Interviewer: The target is a P-loop containing nucleoside triphosphate hydrolase from Asteroideae, possibly just one domain: MIGIWGMGGGGKTTLARAVYVHISTYFDCKSFIENVSEASKKFGLKELQEQVLSDVLYDENIYVKSVSDGKNLMKKILPSRKVLVVLDDVDDIEQLEALAGGPNWFTPGSKIIITTRDTHVLVAHHVKFIYNIN

The starting nanobody, numbered sequentially along its chain, is: EVQLVESGGGLVQPGGSLRLSCAASGRTGDIIFYGWFRQAPGQEREFVALIFPSDGATDYSDSAKGRFTISRDNAKNTVYLQMNSLKPEDTGVYFCAALEDTPDFTIYWGQGTQVTVSS

Co-folded model of the target and the binder:
Amino acid sequence: MIGIWGMGGGGKTTLARAVYVHISTYFDCKSFIENVSEASKKFGLKELQEQVLSDVLYDENIYVKSVSDGKNLMKKILPSRKVLVVLDDVDDIEQLEALAGGPNWFTPGSKIIITTRDTHVLVAHHVKFIYNIN
Amino acid sequence: EVQLVESGGGLVQPGGSLRLSCAASGRTGDIIFYGWFRQAPGQEREFVALIFPSDGATDYSDSAKGRFTISRDNAKNTVYLQMNSLKPEDTGVYFCAALEDTPDFTIYWGQGTQVTVSS
Repeated sequence: MIGIWGMGGGGKTTLARAVYVHISTYFDCKSFIENVSEASKKFGLKELQEQVLSDVLYDENIYVKSVSDGKNLMKKILPSRKVLVVLDDVDDIEQLEALAGGPNWFTPGSKIIITTRDTHVLVAHHVKFIYNIN
Repeated sequence: EVQLVESGGGLVQPGGSLRLSCAASGRTGDIIFYGWFRQAPGQEREFVALIFPSDGATDYSDSAKGRFTISRDNAKNTVYLQMNSLKPEDTGVYFCAALEDTPDFTIYWGQGTQVTVSS
């Protein structure tokens, strides 16, 4: 089972990072992707996929050919580990589809924390949020 | 399952101090953090301070760092916010919050206590 958490409002990145640091010891692997909206525009979604996979595999030499190939790799790799993933400042459903596309990407006990200013992104992805801070 | 009741708000002059209390009751065994948040009129609720019961660690927003201290009395199940060097921009309703460690990460809010910093 996957726990997915969305936050909005002021200080959401600071709150997400504090929680990430304190609960990360309960997980096999962890990844924090800062400023997804900005980073996806600057580097592209496949670079963010590479970052998540690198964090999970502890291997800085991960290469993703395309966003589609990245999704397939993530579907194969992420279920083998209990992971904590933070996707910070998401603003487009495409970002969630590329980085945390569905519950079948993850093993039970993995948690995905999503911060966003637009809670409609969470609803559209069927993200179960715990509570928007604001 | 968790009830939070804040107290200790009031009117204080700039440079003054206040101590807020948050009495927690109910099923409090699996709380990831207790925290203080605040909301000024016409503004979004913003993070102020966190305390993690598991190891006693704390974290603060930039505006609170150096002036505010969060603490917890385990015997009383009460969380405190000591606010020093208060400024007019600290004015607002202060809310206690608790994040429960469940698969769905439930957050509980108190009703809030008013803090006003004015000459």

Designer: Every structure and every effect on binding here is a computer prediction, not a measurement.

Interviewer: What does D59V/D104F/I107E do?

Designer: It is expected to help. In CDR3, Glu107 leaves the target's Tyr131 to hydrogen-bond with its Trp5, which binder Leu99 now also meets. Phe104 gives up a salt bridge to target Lys128 and only grazes Gly3, Ile4 and Ile133. CDR2's Val59 stays against target Ala18. Better engagement of Trp5 may outweigh the lost bridge, and this mutant becomes the parent sequence.

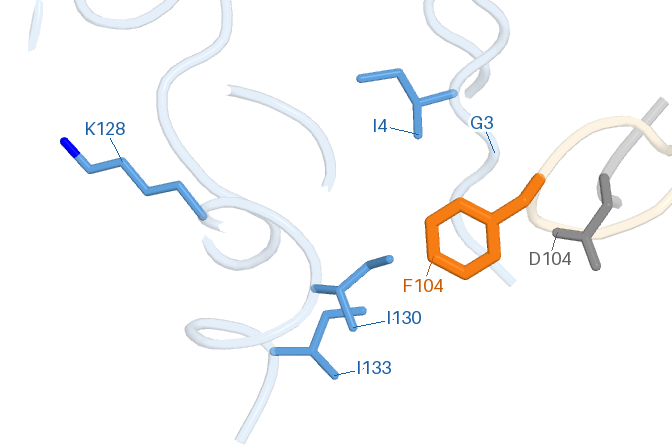
D104F near target Gly3, Ile4, Lys128 and Ile133, with the old side chain gray, the new one orange and target residues blue. These views use one predicted model apiece and draw its polar contacts as dashes; the discussion ignores those that don't recur across predictions.

Interviewer: And S54D/D101V/T102F?

Designer: This is expected to help too. Phe102 replaces a backbone hydrogen bond to target Lys111 with packing against Tyr26, Phe27 and Lys111, plausibly a good setting for an aromatic ring. Val101 trades its Lys111 salt bridge for contact with that lysine and target Ile23. CDR2's Asp54 adds a hydrogen bond to target His22. All three carry forward into the parent sequence.

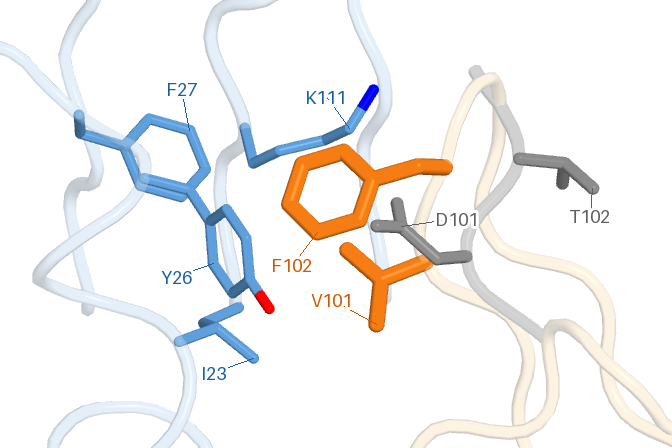
T102F and D101V with target Ile23, Tyr26, Phe27 and Lys111.

Interviewer: How about I32A/F33Y, in CDR1?

Designer: Expect it to hurt badly. The binder adopts another pose, with Ala32 hardly reaching target Ile23. Phe33 lay against the target's Trp5, Leu15 and Val19, whereas Tyr33 just brushes Val19. Alanine may be too short, and a hydroxyl may suit that greasy patch poorly.

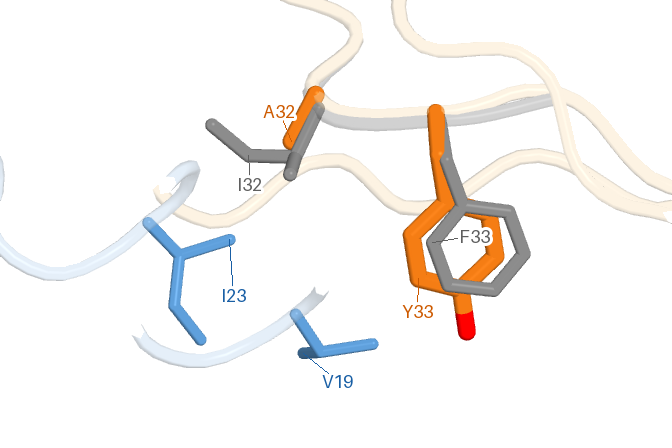
F33Y and I32A with target Val19 and Ile23.

Interviewer: What about I32F/L50I/F102Y?

Designer: It is expected to hurt greatly. No reliable placement emerges, so there are no new contacts to read. The replacements enlarge the side chains facing target Ile23 and Tyr26, and reshape CDR2's Leu50, which only skims target Leu15 and Ala18.

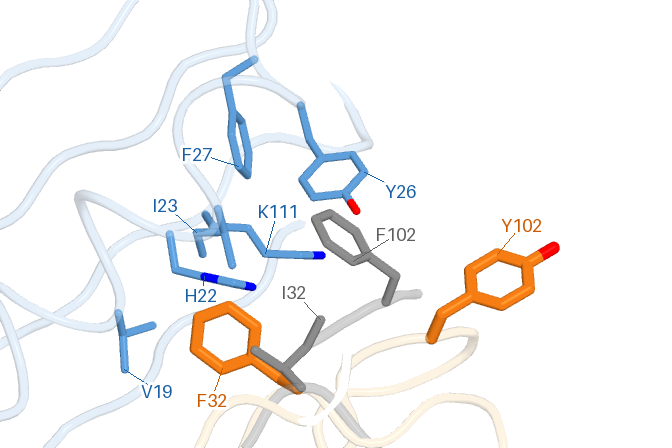
I32F and F102Y with target His22, Ile23, Tyr26 and Phe27.

Interviewer: And I32F/D54G/E107D?

Designer: That mutant is expected to hurt. Phe32 spreads over target His22, Ile23 and Tyr26, but Gly54 loses the His22 hydrogen bond. Asp107, perhaps too short for target Trp5, lies against Tyr131 instead. The binder shifts, and its framework Glu44 lets go of target Gly9.

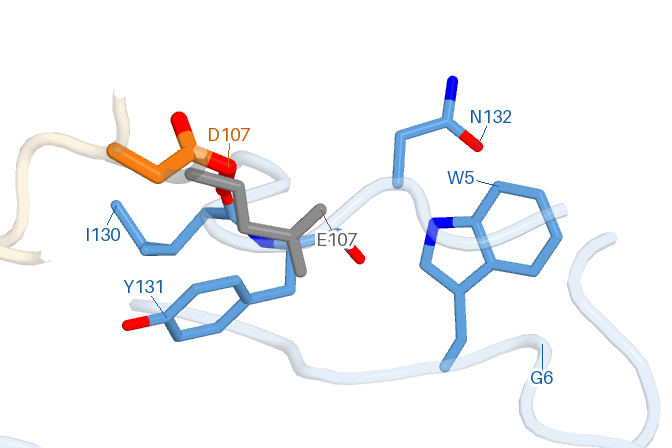
E107D with target Trp5 and Tyr131.

Interviewer: What happens with F52I/L99F/E107H?

Designer: The prediction is that it hurts severely. Binder positions 33, 99 and 107 all lose target Trp5 as the pose moves, with His107 ending up at Tyr131. CDR2's Ile52 keeps target His22 but loses Ala18. Abandoning Trp5 is a plausible cause.

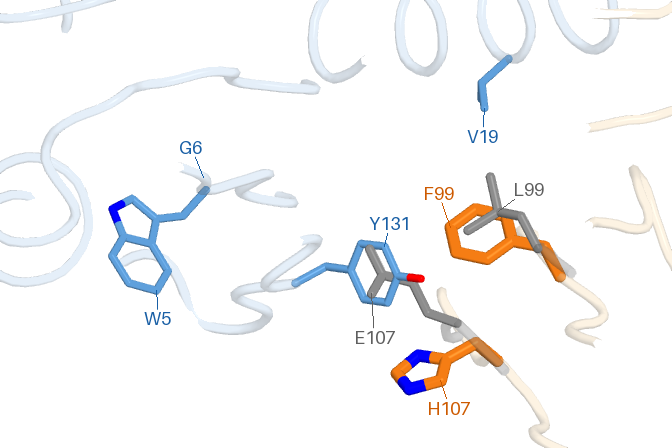
E107H and L99F with target Trp5, Val19 and Tyr131.

Interviewer: Take F33G/F52L/F104M.

Designer: It should hurt a great deal, and its position on the target is uncertain. Gone are the rings that covered target Trp5, Leu15 and Val19, then Ala18 and His22, and finally Met1. Glycine offers no side chain, so lost hydrophobic packing seems likely.

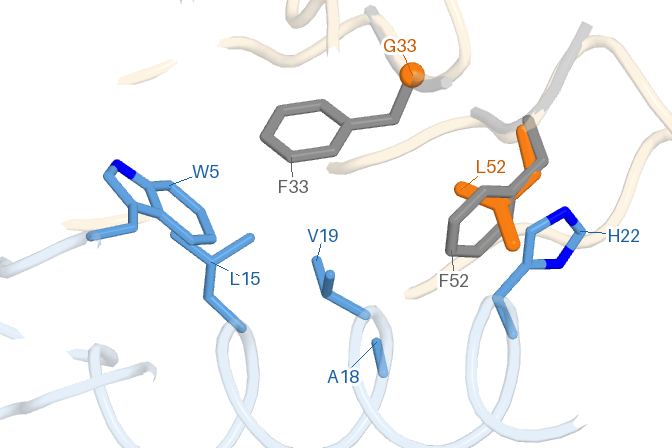
F52L and F33G with target Trp5, Leu15, Ala18, Val19 and His22.

Interviewer: And F33L/F102L?

Designer: Together they are expected to hurt sharply. In a displaced pose, Leu33 only grazes target Val19, while Leu102 keeps target Tyr26 but loses Phe27 and Lys111. Leucine is hydrophobic too, which suggests that ring size and shape matter at one or both positions.

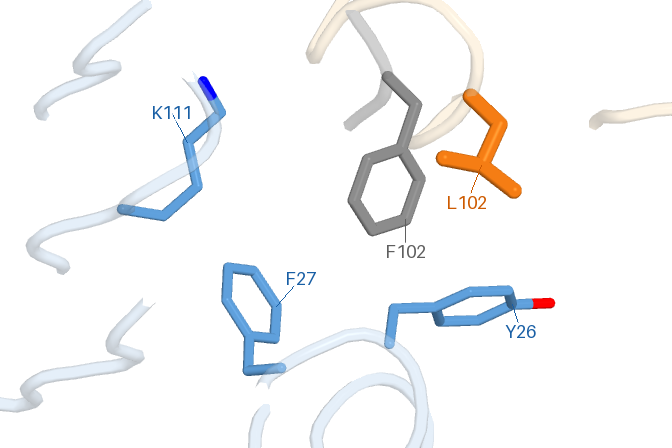
F102L with target Tyr26, Phe27 and Lys111.

Interviewer: What does I32V/V59I/V101I do?

Designer: It is expected to hurt heavily, leaving no dependable pose. Each replacement adds or removes just one carbon, opposite target Ile23, Ala18 or Lys111. The parent sequence's contacts don't explain so large an effect.

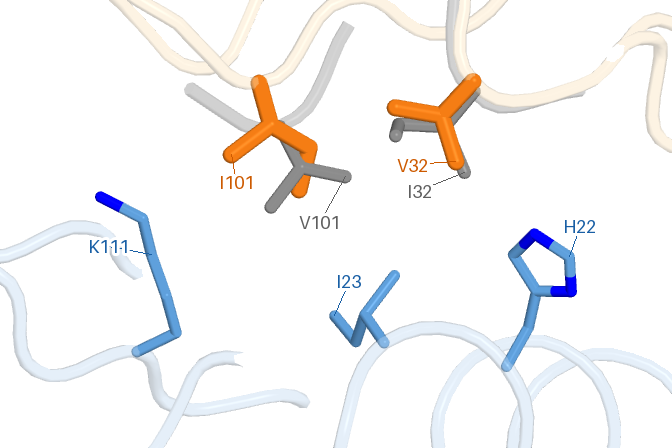
V101I and I32V with target His22, Ile23 and Lys111.

Interviewer: How does F104L/F105P fare?

Designer: Expect it to hurt considerably, with the binding arrangement unresolved. Phe104 touches only target Met1, but Phe105 lies across the target's strand residues Gly3, Ile4, Trp5, Lys111 and Ile113. Proline cannot cover that surface and restricts the backbone, making it the likelier cause.

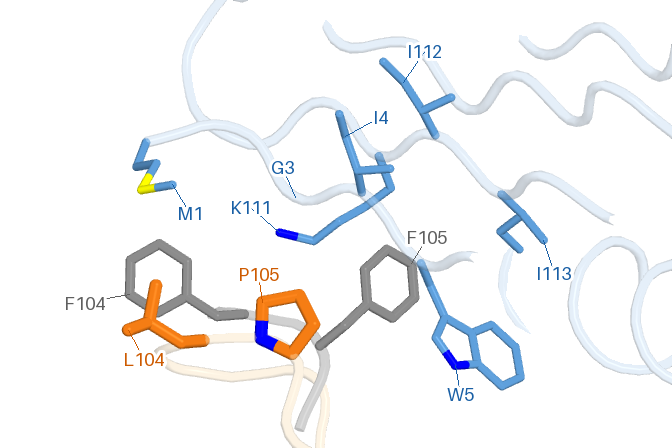
F105P and F104L with target Met1, Gly3, Ile4, Trp5, Lys111 and Ile113.

Interviewer: And F52L/L99P/F102Y?

Designer: This is predicted to hurt badly and yields no trustworthy complex. Leucine removes the ring beside target His22, proline may distort CDR3 near target Trp5, and tyrosine adds a hydroxyl by target Tyr26 and Phe27. Any could contribute.

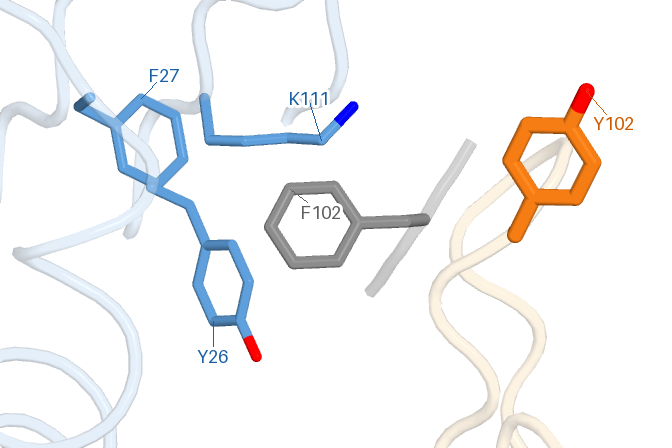
F102Y with target Tyr26, Phe27 and Lys111.

Interviewer: What about F52L/L99H?

Designer: The pair is expected to hurt greatly. Leu52 retains target Ala18 but loses His22. His99 leaves target Trp5 to hydrogen-bond with Tyr131, and binder Phe33 and Phe37 move toward that tyrosine too. The new bond apparently cannot make up for lost packing against the target's Leu15, Val19 and Ile23.

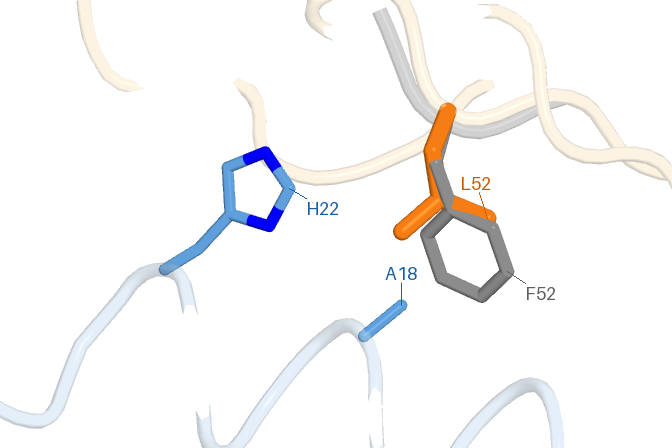
F52L with target Ala18 and His22.

Interviewer: And L99Y/F102I/E107Y?

Designer: It should hurt severely, and the binder finds no convincing placement. Two bulky tyrosines replace residues that met target Trp5, possibly crowding it, while isoleucine removes the ring facing target Tyr26 and Phe27.

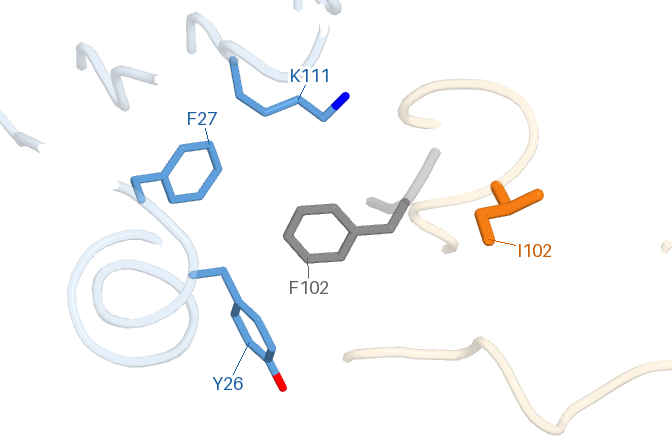
F102I with target Tyr26, Phe27 and Lys111.

Interviewer: What does I32L/P53R do?

Designer: It is expected to help. Leu32 rests against target Ile23 as isoleucine did, CDR2's position 53 makes no lasting contact before or after, and binder Val101 loses Ile23. The contacts don't explain the gain. Both replacements join the parent sequence.

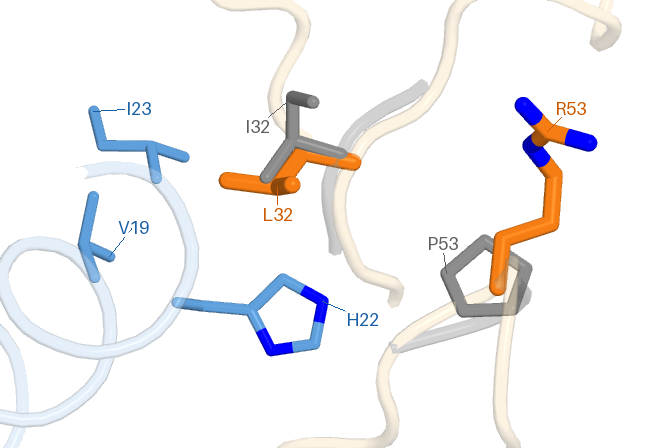
I32L and P53R with target Val19, His22 and Ile23.

Interviewer: How about Y34V/L99Q/F102T?

Designer: This mutant is expected to hurt a lot, with no credible pose. Polar side chains replace hydrophobic ones facing target Trp5, Tyr26 and Phe27. CDR1's Tyr34 has no persistent target contact, so its replacement might act indirectly.

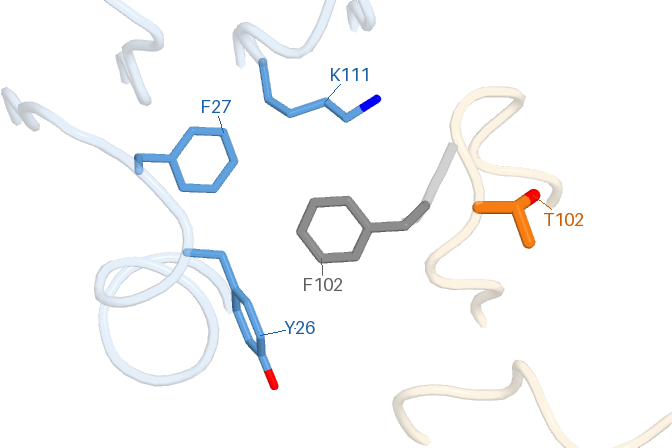
F102T with target Tyr26, Phe27 and Lys111.

Interviewer: And D54S/F102I/F104D?

Designer: Expect it to hurt substantially. Ser54 loses the hydrogen bond to target His22, though binder Asp55 takes it up. Ile102 no longer holds target Tyr26, Phe27 or Lys111, and Asp104 leaves target Met1 to brush Lys111. Lost aromatic packing may be the main cost.

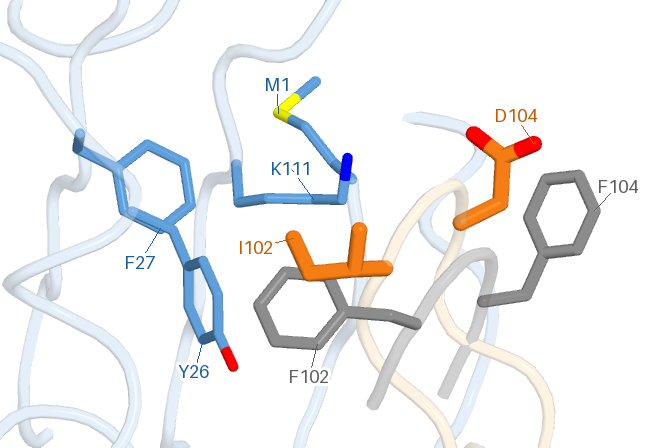
F102I and F104D with target Met1, Tyr26, Phe27 and Lys111.

Interviewer: What happens with F102T/F104D/F105W?

Designer: It is predicted to hurt badly. Asp104 keeps target Met1 and restores the Lys128 salt bridge, while Trp105 retains most of its strand contacts, exchanging target Ile4 for Val19. Thr102, however, has no stable contact, and the bridge seems not to compensate.

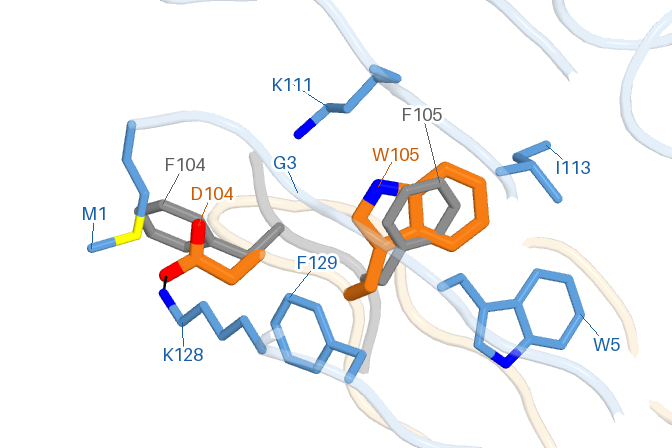
F105W and F104D with target Met1, Trp5, Lys111, Ile113 and Lys128.

Interviewer: And F33L/L99T?

Designer: These are expected to hurt greatly. Thr99 still meets target Trp5, but Leu33 loses it and only skims Leu15 and Val19. Binder Phe47 also loses target Leu15. This again suggests that leucine underfills Phe33's site.

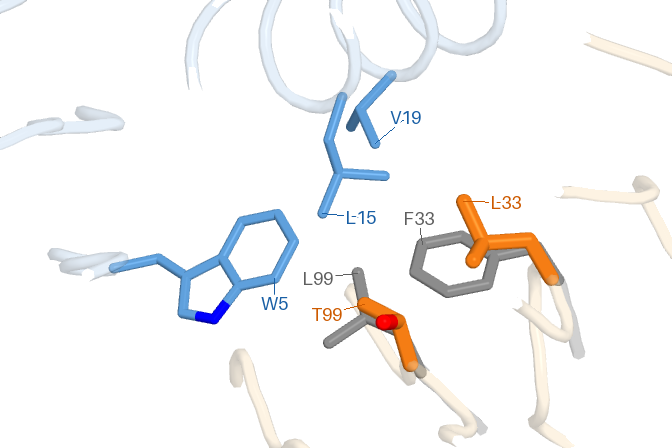
F33L and L99T with target Trp5, Leu15 and Val19.

Interviewer: Which design comes out best overall?

Designer: The one combining D59V/D104F/I107E, S54D/D101V/T102F and I32L/P53R. Its modelled interface is confident, and it is predicted to bind far better than the start: EVQLVESGGGLVQPGGSLRLSCAASGRTGDILFYGWFRQAPGQEREFVALIFRDDGATVYSDSAKGRFTISRDNAKNTVYLQMNSLKPEDTGVYFCAALEVFPFFTEYWGQGTQVTVSS

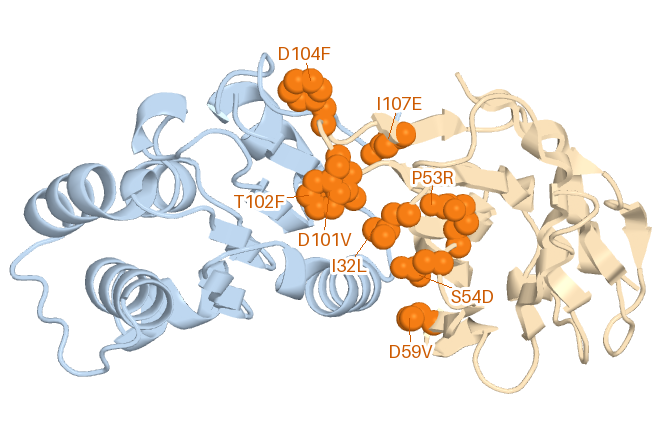
The final complex, with the target pale blue, the binder pale orange and side chains that differ from the start as orange spheres.

Interviewer: What does this target want from a binder?

Designer: The predictions favor broad hydrophobic coverage, although replacements came in groups, so individual roles are inferred. Phenylalanines appear to carry the interface: Phe33 on target Trp5, Leu15 and Val19; Phe52 on target Ala18 and His22; Phe102 on target Tyr26, Phe27 and Lys111; and Phe105 across the target's strands.

Around them, the predictions favor aliphatic side chains: Leu32 at target Ile23, Val59 at Ala18, Leu99 at Trp5 and Val101 at Lys111. Binder Asp54 and Glu107 supply hydrogen bonds to target His22 and Trp5. The framework contributes too, with Phe37 and Phe47 against target Leu15, and Glu44, Glu46 and Phe47 along the target's glycine-rich loop.

They argue against shrinking those central rings or adding hydroxyls at 33 and 102, against proline at 99 or 105, and against trading target Trp5 for Tyr131. Recovering the salt bridge to target Lys128 does not appear to repay lost packing.